# Designing an antibody Fv against a Mutator protein

The target is a Mutator protein from the Terrabacteria group, possibly one domain of it: MKKTTLCYLIKDDSYLMLKRDKKTNDPNHSKYIGVGGKVEPCESVTECLLREVYEETGFKLTGYHYHGIVYFHSDTFESEEMHLFTSSEYLGTLKETIEGSFYYVNQSEVYELNLWEGDPIFLKAIEEKRPFFRLNLYYEKDKLISHQFLETHE

The starting Fv, numbered sequentially along each chain: VH: EVQLVESGGGLVQPGGSLRLSCAASGFTISLHRMNWVRQAPGKGLEWVGEIRNIYNNYTTHYAESVKGRFTISRDDSKNSLYLQMNSLKTEDTAVYYCARISRFAIPSDDGSGYTDPWGQGTTVTVSS VL: DIVMTQTPLSLSVTPGQPASISCKSSQSLKHENLPDFLNWVLQKPGQSPQRLIYEASNRASGVPDRFSGSGSGTDFTLKISRVEAEDVGVYYCMQTKGPLTFGQGTKLEIK

Predicted starting complex, target first:
């Protein structure tokens, strides 16, 4: 199962969303997603977070919040262990990326975007300030079939 | 295939009530903002109201002309949208459409564009 | 509510000639750095409405390139470079920034 990071960067009450609109054969084509990528060999999750955010946006994180781990199970795509973050503490100037176009979208409006069907589930968990969570998402192609929050200690 | 089918229209007297239904297929209705739009005979399109998706708590909003008389609801188990119309007036006579009209573009499956499904409409006539 | 004002309300065009429809909104249809929330809708005779243009200038799937949208903020234009017989119908501008509102409609006829 591949390990990835995903970060929603925050400015005021808006998320920085990446619309994947520059390649037509991209599995994410026309979807809005956060910033992230694969964890490399010998790289920690935190190192990946910092590297991917810098590479994609030019921002250097000075702080972040680690919300949980999302496990993607798919009949079409490789299963994925995604480490989920937000950050409102970063330096630099947003730069262009070859992956798509950036848009600031108000947190109350994000649910109207063309998202993967499972993404609202963990976005809602972040909004509701759910404690550190582990979430299974089960997909067939682009359709979310089911989801399950895994039990954690309190 | 994405499809919306309205039903429940008919003839009703002023002051009466009527309930319209809209059955969705090919997409999950609870994930989308849904709208009712009407068109009086020989007139333009008029927005009636909306219901927001499950992640915005199904919040509703209505045109001033129908506020307090009309109620939008949804039944996710039936993938359906409803318009309850009470205290009907002759000026409510129209063809009523349900539509998935997104604020943001949702491209077609082939990535070539954008589609808004509208139903075929159902006719409501309010007449004594 | 955002008021949408269309001109003209009726347009009679010789086939092959251009047509132009104006739409003004009572408020800006921009929000932050997002594209304008302005759309053009066509209702052909006996049919349900369909969106032709979204985000002020992007054509919906299957819409011919003789249709073009332009404008920003409060002032928008739909142009048809060469009108054809199948273009008859009523054209509405529609905003999606707030609760939906439509212009009054522009009836396009062949002369």
């Amino acid at each position: 199962m591949k390990k990835t990071t995903l970060c929603y960067l925050i400015k005021d009450d808006s998320y920085l969303m990446l619309k994947r609109d520059k390649k037509t054969n991209d599995p994410n084509h026309s979807k809005y997603i956060g910033v992230g990528g694969k964890v490399e060999p010998c790289e920690s999750v935190t190192e990946c977070l910092l590297r991917e955010v810098y590479e994609e946006t030019g921002f250097k994180l000075t702080g972040y919040h680690y919300h949980g781990i999302v496990y993607f199970h798919s009949d079409t795509f490789e299963s994925e262990e995604m480490h989920l973050f937000t950050s409102s503490e970063y330096l630099g100037t947003l730069k262009e990326t070859i992956e798509g176009s950036f848009y600031y979208v108000n947190q109350s409006e994000v649910y109207e975007l063309n998202l993967w069907e499972g993404d609202p589930i963990f976005l809602k968990a972040i909004e509701e300030k759910r404690p550190f969570f582990r979430l299974n998402l089960y997909y067939e192609k682009d359709k979310l079939i089911s989801h399950q929050f895994l039990e954690t200690h309190e | 295939e994405v499809q919306l089918v309205e039903s429940g229209g008919g003839l009703v007297q002023p002051g009466g009530s009527l309930r319209l239904s809209c059955a969705a297929s090919g997409f999950t209705i609870s994930l989308h903002r849904m709208n009712w739009v009407r068109q009086a005979p020989g007139k333009g399109l008029e927005w009636v109201g909306e219901i927001r998706n499950i992640y915005n708590n199904y919040t509703t909003h209505y045109a001033e002309s129908v506020k307090g008389r009309f109620t939008i609801s949804r039944d996710d188990s039936k993938n359906s949208l409803y318009l309850q119309m009470n205290s009907l007036k002759t000026e409510d006579t129209a063809v009523y459409y349900c539509a998935r009209i997104s604020r943001f573009a949702i491209p077609s499956d082939d990535g070539s564009g954008y589609t808004d499904p509208w139903g075929q409409g159902t006719t409501v006539t309010v007449s004594s | 509510d955002i008021v949408m004002t269309q001109t003209p309300l009726s347009l009679s065009v010789t086939p092959g000639q251009p047509a132009s429809i104006s739409c003004k909104s009572s408020q800006s249809l921009k929000h932050e750095n997002l594209p304008d929330f302005l759309n053009w809708v066509l209702q052909k005779p006996g049919q349900s409405p369909q969106r032709l243009i979204y985000e002020a200038s992007n054509r919906a799937s299957g819409v011919p390139d003789r249709f073009s949208g332009s404008g920003s903020g409060t002032d928008f234009t739909l142009k048809i470079s060469r009108v054809e017989a199948e273009d008859v119908g009523v054209y509405y501008c529609m905003q999606t920034k707030g609760p939906l509102t439509f212009g009054q409609g522009t009836k396009l006829e062949i002369k």

A structure prediction model's rating of the interface decides each mutation's effect, so structures and outcomes alike are computed, not measured.

## 1. VL L34F

Problem: What happens when VL L34F puts an aromatic ring into CDR-L1?

Solution: The variant is predicted to bind more tightly and becomes the parent sequence. Leucine rests against target Y103, while phenylalanine also reaches V105 on the same strand. Elsewhere, VH Y55 gains packing with target K124, VL N33 loses its hydrogen bond to the target Y104 backbone, and VL P35 leaves Y103. Broader hydrophobic coverage of the strand probably outweighs these losses.

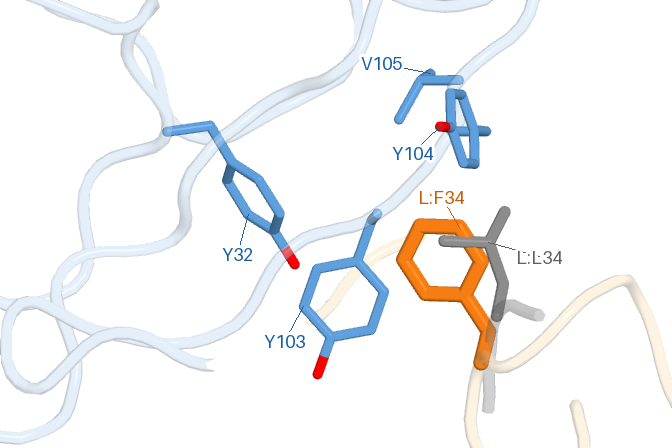
VL L34F beside target Y32, Y103, Y104 and V105, with the old side chain gray, the new one orange and target residues blue. In every panel, a dashed line is a polar contact in that particular model; the text follows the consensus of the predictions, so the two can differ.

## 2. VH R33K

Problem: VH R33K exchanges one positive side chain for another in CDR-H1. Does the choice matter?

Solution: Lysine is predicted to stabilize the complex, and it is carried forward. Both residues form a salt bridge with E112, on a target helix, although only arginine also packs against it here. Since nothing is gained, the contacts do not explain the improvement.

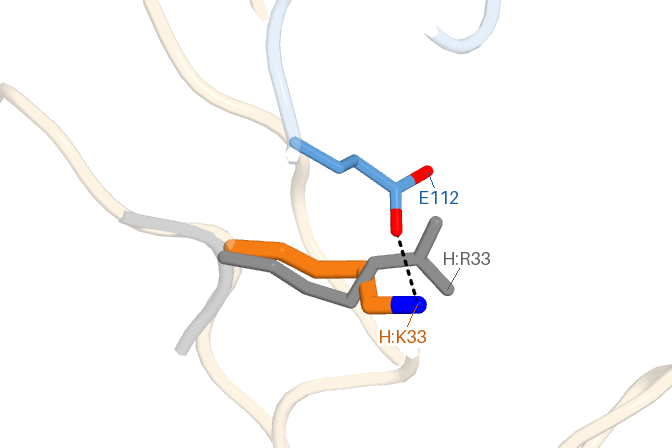
VH R33K beside target E112.

## 3. VH L31N and VL E32I

Problem: VH L31N makes CDR-H1 more polar, while VL E32I removes a charge from CDR-L1. How does the pair fare?

Solution: This variant is expected to be a weaker binder, so the parent sequence stands. VH L31 packs against target loop residue E117, whereas asparagine only grazes it and Y111. VL E32 brushes target Y104, and isoleucine finds no lasting contact. VL F34 picks up target Y32, but VL N33 loses its hydrogen bond to the target F102 backbone. Lost leucine packing is a plausible cause, though neither mutation is tested alone.

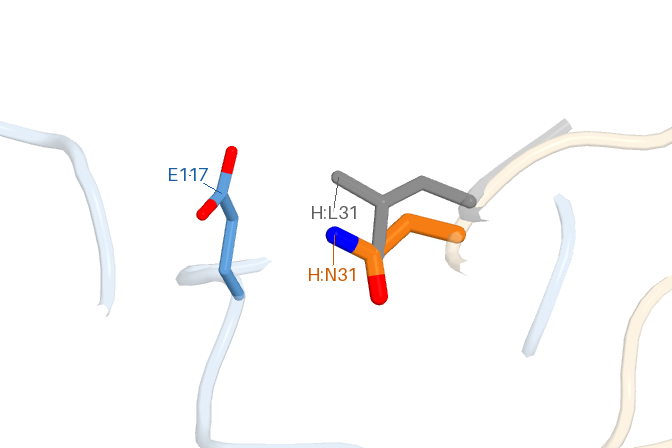
VH L31N beside target E117.

## 4. VH Y55F

Problem: What follows when VH Y55F removes a hydroxyl from CDR-H2?

Solution: Predicted binding is about the same, and tyrosine stays. Either ring lies against target Y111 and P120, and the backbone hydrogen bond to target K124 survives. Some packing shifts from K124 to I121, while VL F34 gains target Y32 and VH P107 loses target N114. The hydroxyl appears dispensable.

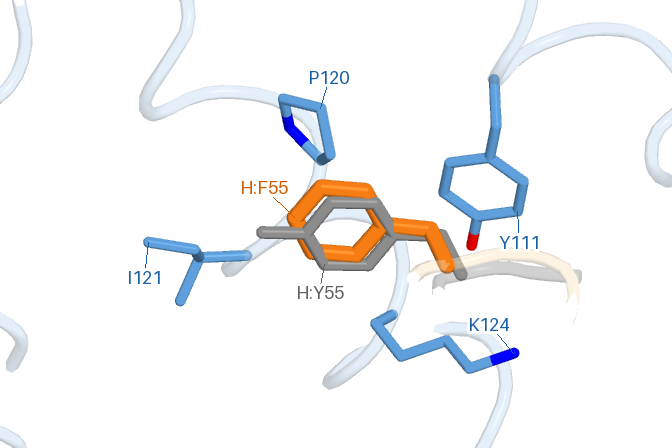
VH Y55F among target Y111, P120, I121 and K124.

## 5. VL F34V

Problem: How does a small, branched side chain serve in CDR-L1, with VL F34V?

Solution: It is predicted to impair binding severely and is set aside. Valine keeps target Y103 but misses V105. VL P35 returns to Y103, and the hydrogen bond from VL N33 to the target F102 backbone disappears. With both leucine and valine behind phenylalanine, this position seems to reward a side chain large enough to span both strand residues.

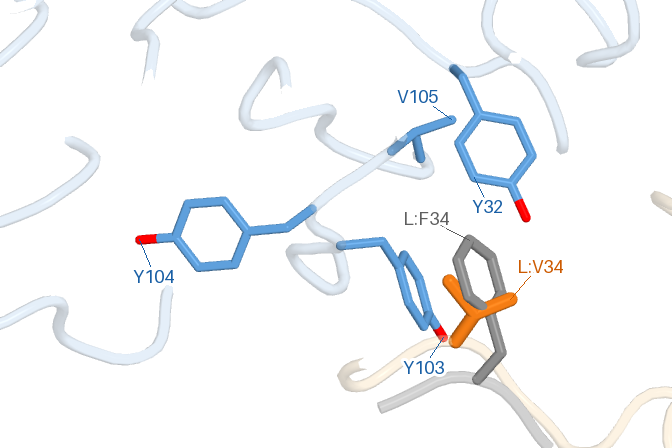
VL F34V beside target Y32, Y103, Y104 and V105.

## 6. VH K33Y

Problem: VH K33Y trades a charge for a ring in CDR-H1. What is the result?

Solution: The variant is inferior by the score, so lysine remains. Tyrosine packs against target E112 but cannot form the salt bridge. VH R52 also loses its own bridge to E112 and its hydrogen bond to the target S108 backbone. VH R103 adds packing and a backbone hydrogen bond with E112, apparently too little to replace the charge pairing that either lysine or arginine offers.

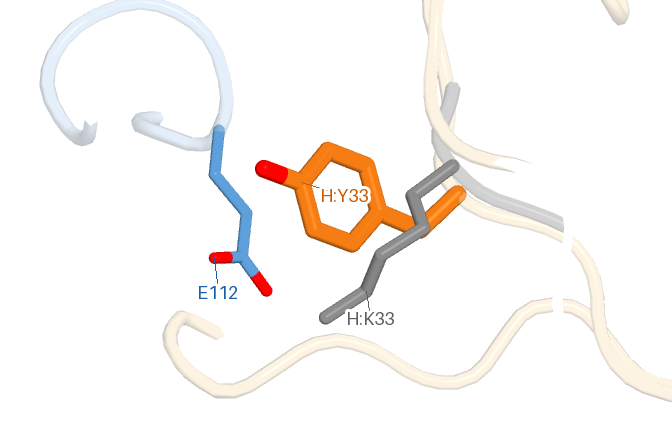
VH K33Y beside target E112.

## 7. VH N56H

Problem: What does VH N56H do by replacing an amide with an imidazole in CDR-H2?

Solution: It is predicted to destabilize the complex greatly and is not kept. Histidine preserves the hydrogen bond to the target S108 backbone and adds packing with Y111, while VL H31 gains a hydrogen bond to target E109. However, VH K33 loses its salt bridge to target E112, and hydrogen bonds vanish between VH Y55 and target K124 and between VL N33 and target F102. Accommodating the ring may shift the wider interface.

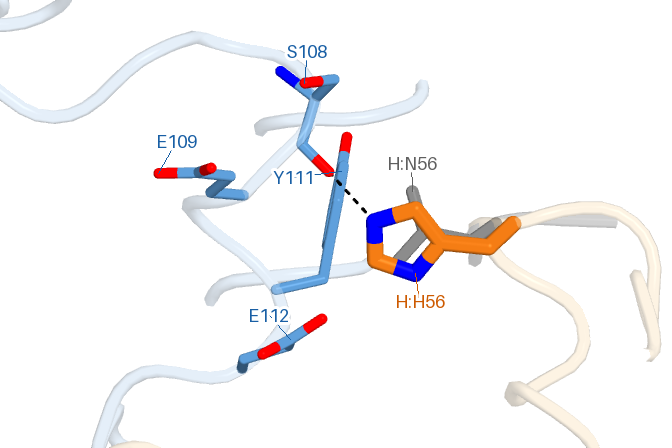
VH N56H among target S108, E109, Y111 and E112.

## 8. VH N56L

Problem: What if the same position turns nonpolar, with VH N56L?

Solution: The variant is level with the parent sequence by the score, and asparagine is retained. Leucine gives up the hydrogen bond to target S108 and leans on Y111 instead, while VH P107 loses target N114. Packing by a side chain of similar size can apparently stand in for that bond.

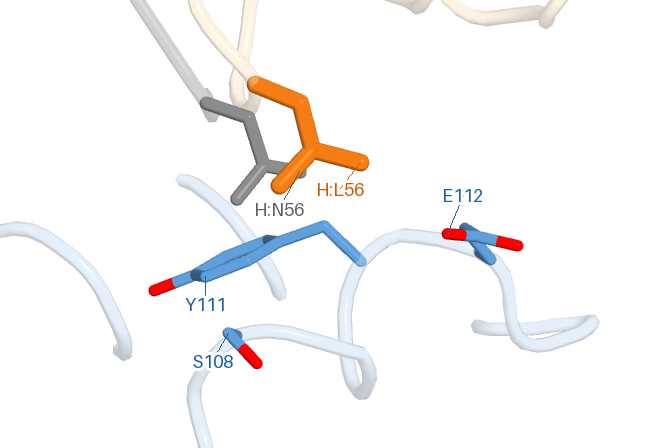
VH N56L beside target S108, Y111 and E112.

## 9. VH N56W

Problem: How does an indole fare there, with VH N56W?

Solution: A far weaker binder is expected, and the parent sequence stands. Asparagine bonds to the target S108 backbone, but the tryptophan variant cannot be placed reliably, so its contacts are unknown. Taken with histidine and leucine, it suggests a site that accepts modest side chains and has little room for rigid rings.

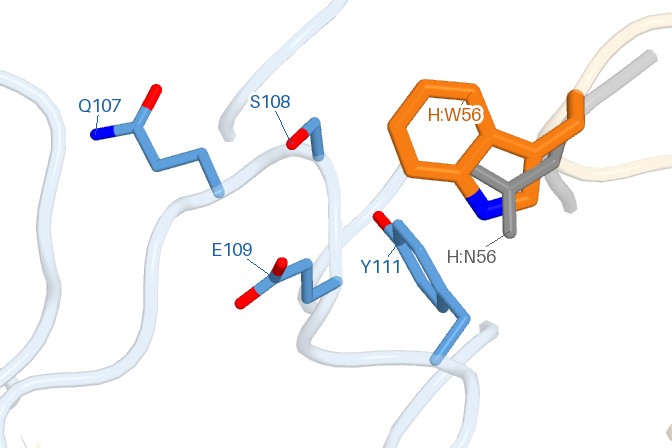
VH N56W with target Q107, S108, E109 and Y111.

## 10. VH Y55L

Problem: VH Y55L swaps an aromatic side chain for an aliphatic one in CDR-H2. What changes?

Solution: The variant is predicted to bind much more weakly and is dropped. Tyrosine covers target Y111, P120 and K124, whereas leucine yields no trustworthy structure to inspect. Because phenylalanine is tolerated, this helical patch probably needs a broad, flat ring more than hydrophobicity alone.

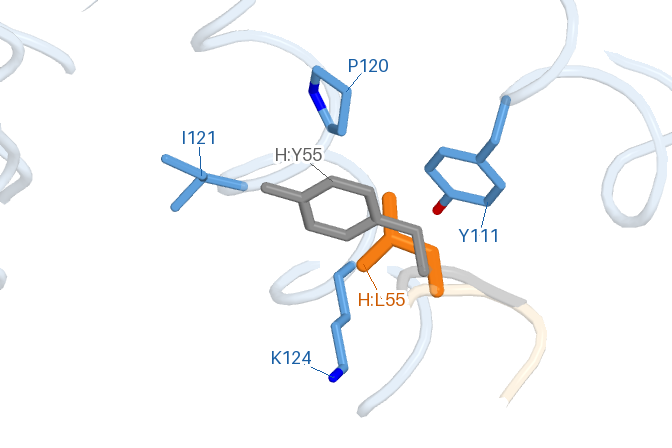
VH Y55L with target Y111, P120, I121 and K124.

## 11. VH Y55D and VL F34I

Problem: What comes of combining an acid in CDR-H2, VH Y55D, with a branched side chain in CDR-L1, VL F34I?

Solution: Together they are predicted to impair binding severely, and neither is kept. In the parent sequence, VH Y55 covers the patch around target Y111, and VL F34 covers target Y103 and V105. The variant's placement is too uncertain to read contacts from. Losing either ring may contribute, as earlier variants suggest, but their shares cannot be separated.

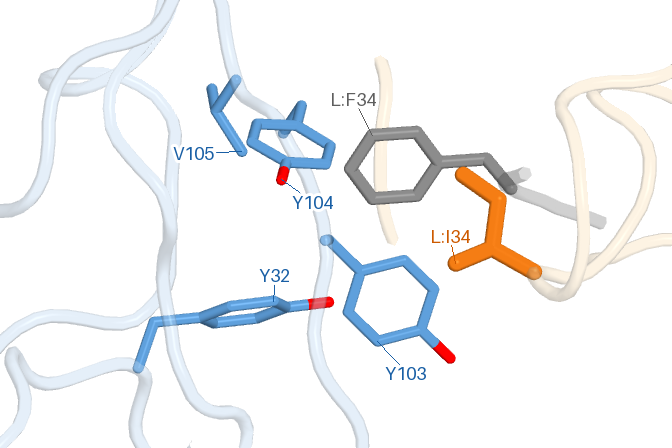
VL F34I, with the variant laid onto the parent sequence's pose, beside target Y32, Y103, Y104 and V105.

## 12. VH R103K and VL E32G

Problem: VH R103K keeps a positive charge in CDR-H3, while VL E32G removes a side chain from CDR-L1. What is their joint effect?

Solution: The pair is predicted to improve binding, and both mutations enter the parent sequence. Lysine preserves arginine's salt bridge to target E109, and neighboring VH F104 now packs against that glutamate too. Glycine gives up only a glancing contact with target Y104. Lysine may leave VH F104 more room, or glycine may relax its loop, but neither can be credited alone.

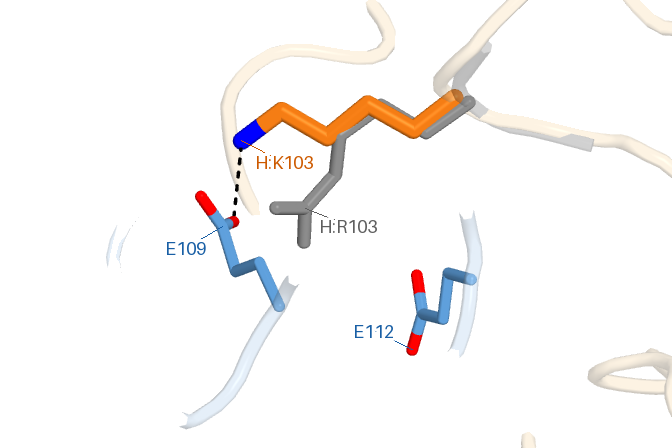
VH R103K beside target E109 and E112.

## 13. VH D116M

Problem: What happens when VH D116M replaces an acid with a nonpolar side chain in CDR-H3?

Solution: Predicted binding hardly changes, so the parent sequence stays. Neither residue holds a contact with the target. VH K103 gains packing with target E109 and a backbone hydrogen bond to target E112, a reminder that added contacts need not improve a design.

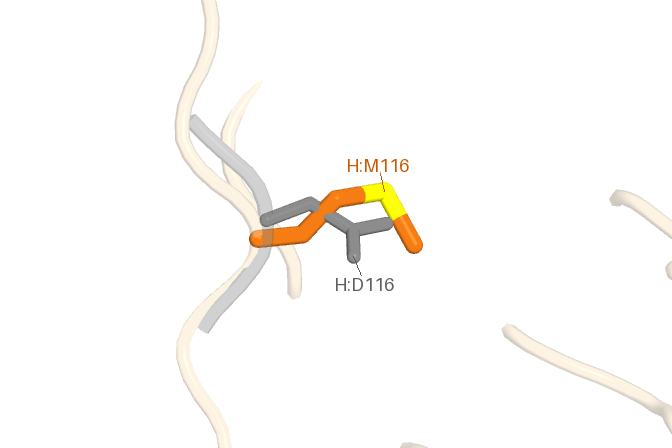
VH D116M, with no target residue near enough to draw.

## 14. VH D110G

Problem: How does the design respond to VH D110G, which removes a charge and allows more backbone freedom in CDR-H3?

Solution: The variant is expected to bind about as well as the parent sequence and is not adopted. Neither aspartate nor glycine engages the target consistently, which probably explains the indifference.

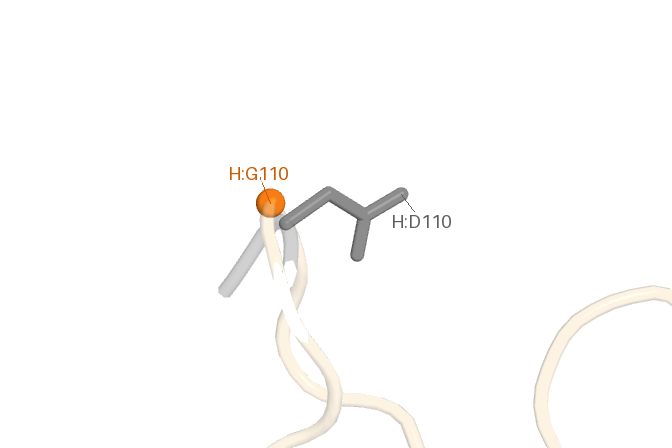
VH D110G, with no target residue close enough to show.

## What the target wants from a binder

The best design carries VH R33K, VH R103K, VL E32G and VL L34F. It has a confidently modelled interface and is predicted to bind far more tightly than the starting Fv.

Its sequence: VH: EVQLVESGGGLVQPGGSLRLSCAASGFTISLHKMNWVRQAPGKGLEWVGEIRNIYNNYTTHYAESVKGRFTISRDDSKNSLYLQMNSLKTEDTAVYYCARISKFAIPSDDGSGYTDPWGQGTTVTVSS VL: DIVMTQTPLSLSVTPGQPASISCKSSQSLKHGNFPDFLNWVLQKPGQSPQRLIYEASNRASGVPDRFSGSGSGTDFTLKISRVEAEDVGVYYCMQTKGPLTFGQGTKLEIK

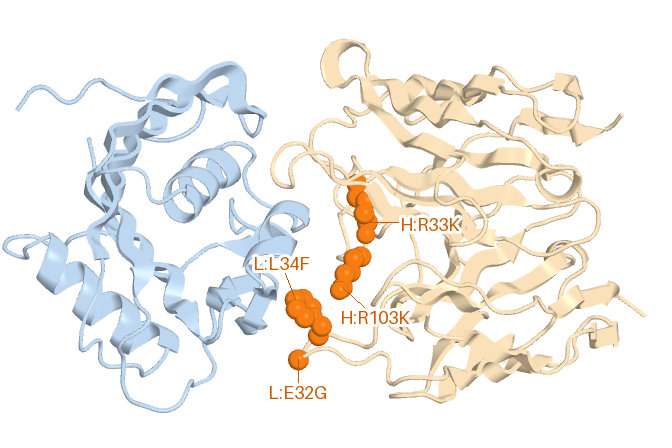
The whole final complex, with the target pale blue, the binder pale orange and side chains that differ from the start as orange spheres.

The predictions favor positive charges facing the target's helical glutamates: VH K33 and VH R52 at E112, and VH K103 at E109, with VH F104 packed against both and against target L113. They also favor aromatic rings on two patches: tyrosine or phenylalanine at VH 55 over target Y111 and P120, and phenylalanine at VL 34 over target Y32, Y103 and V105.

Around these, VH N53, VH N56 and VL N33 hydrogen-bond to the target backbone, and VH L31 rests on target E117. VH 56 does about equally well with asparagine or leucine. The predictions argue against histidine or tryptophan there, against replacing the ring at VH 55 or VL 34 with a smaller aliphatic side chain, and against trading the charge at VH 33 for tyrosine.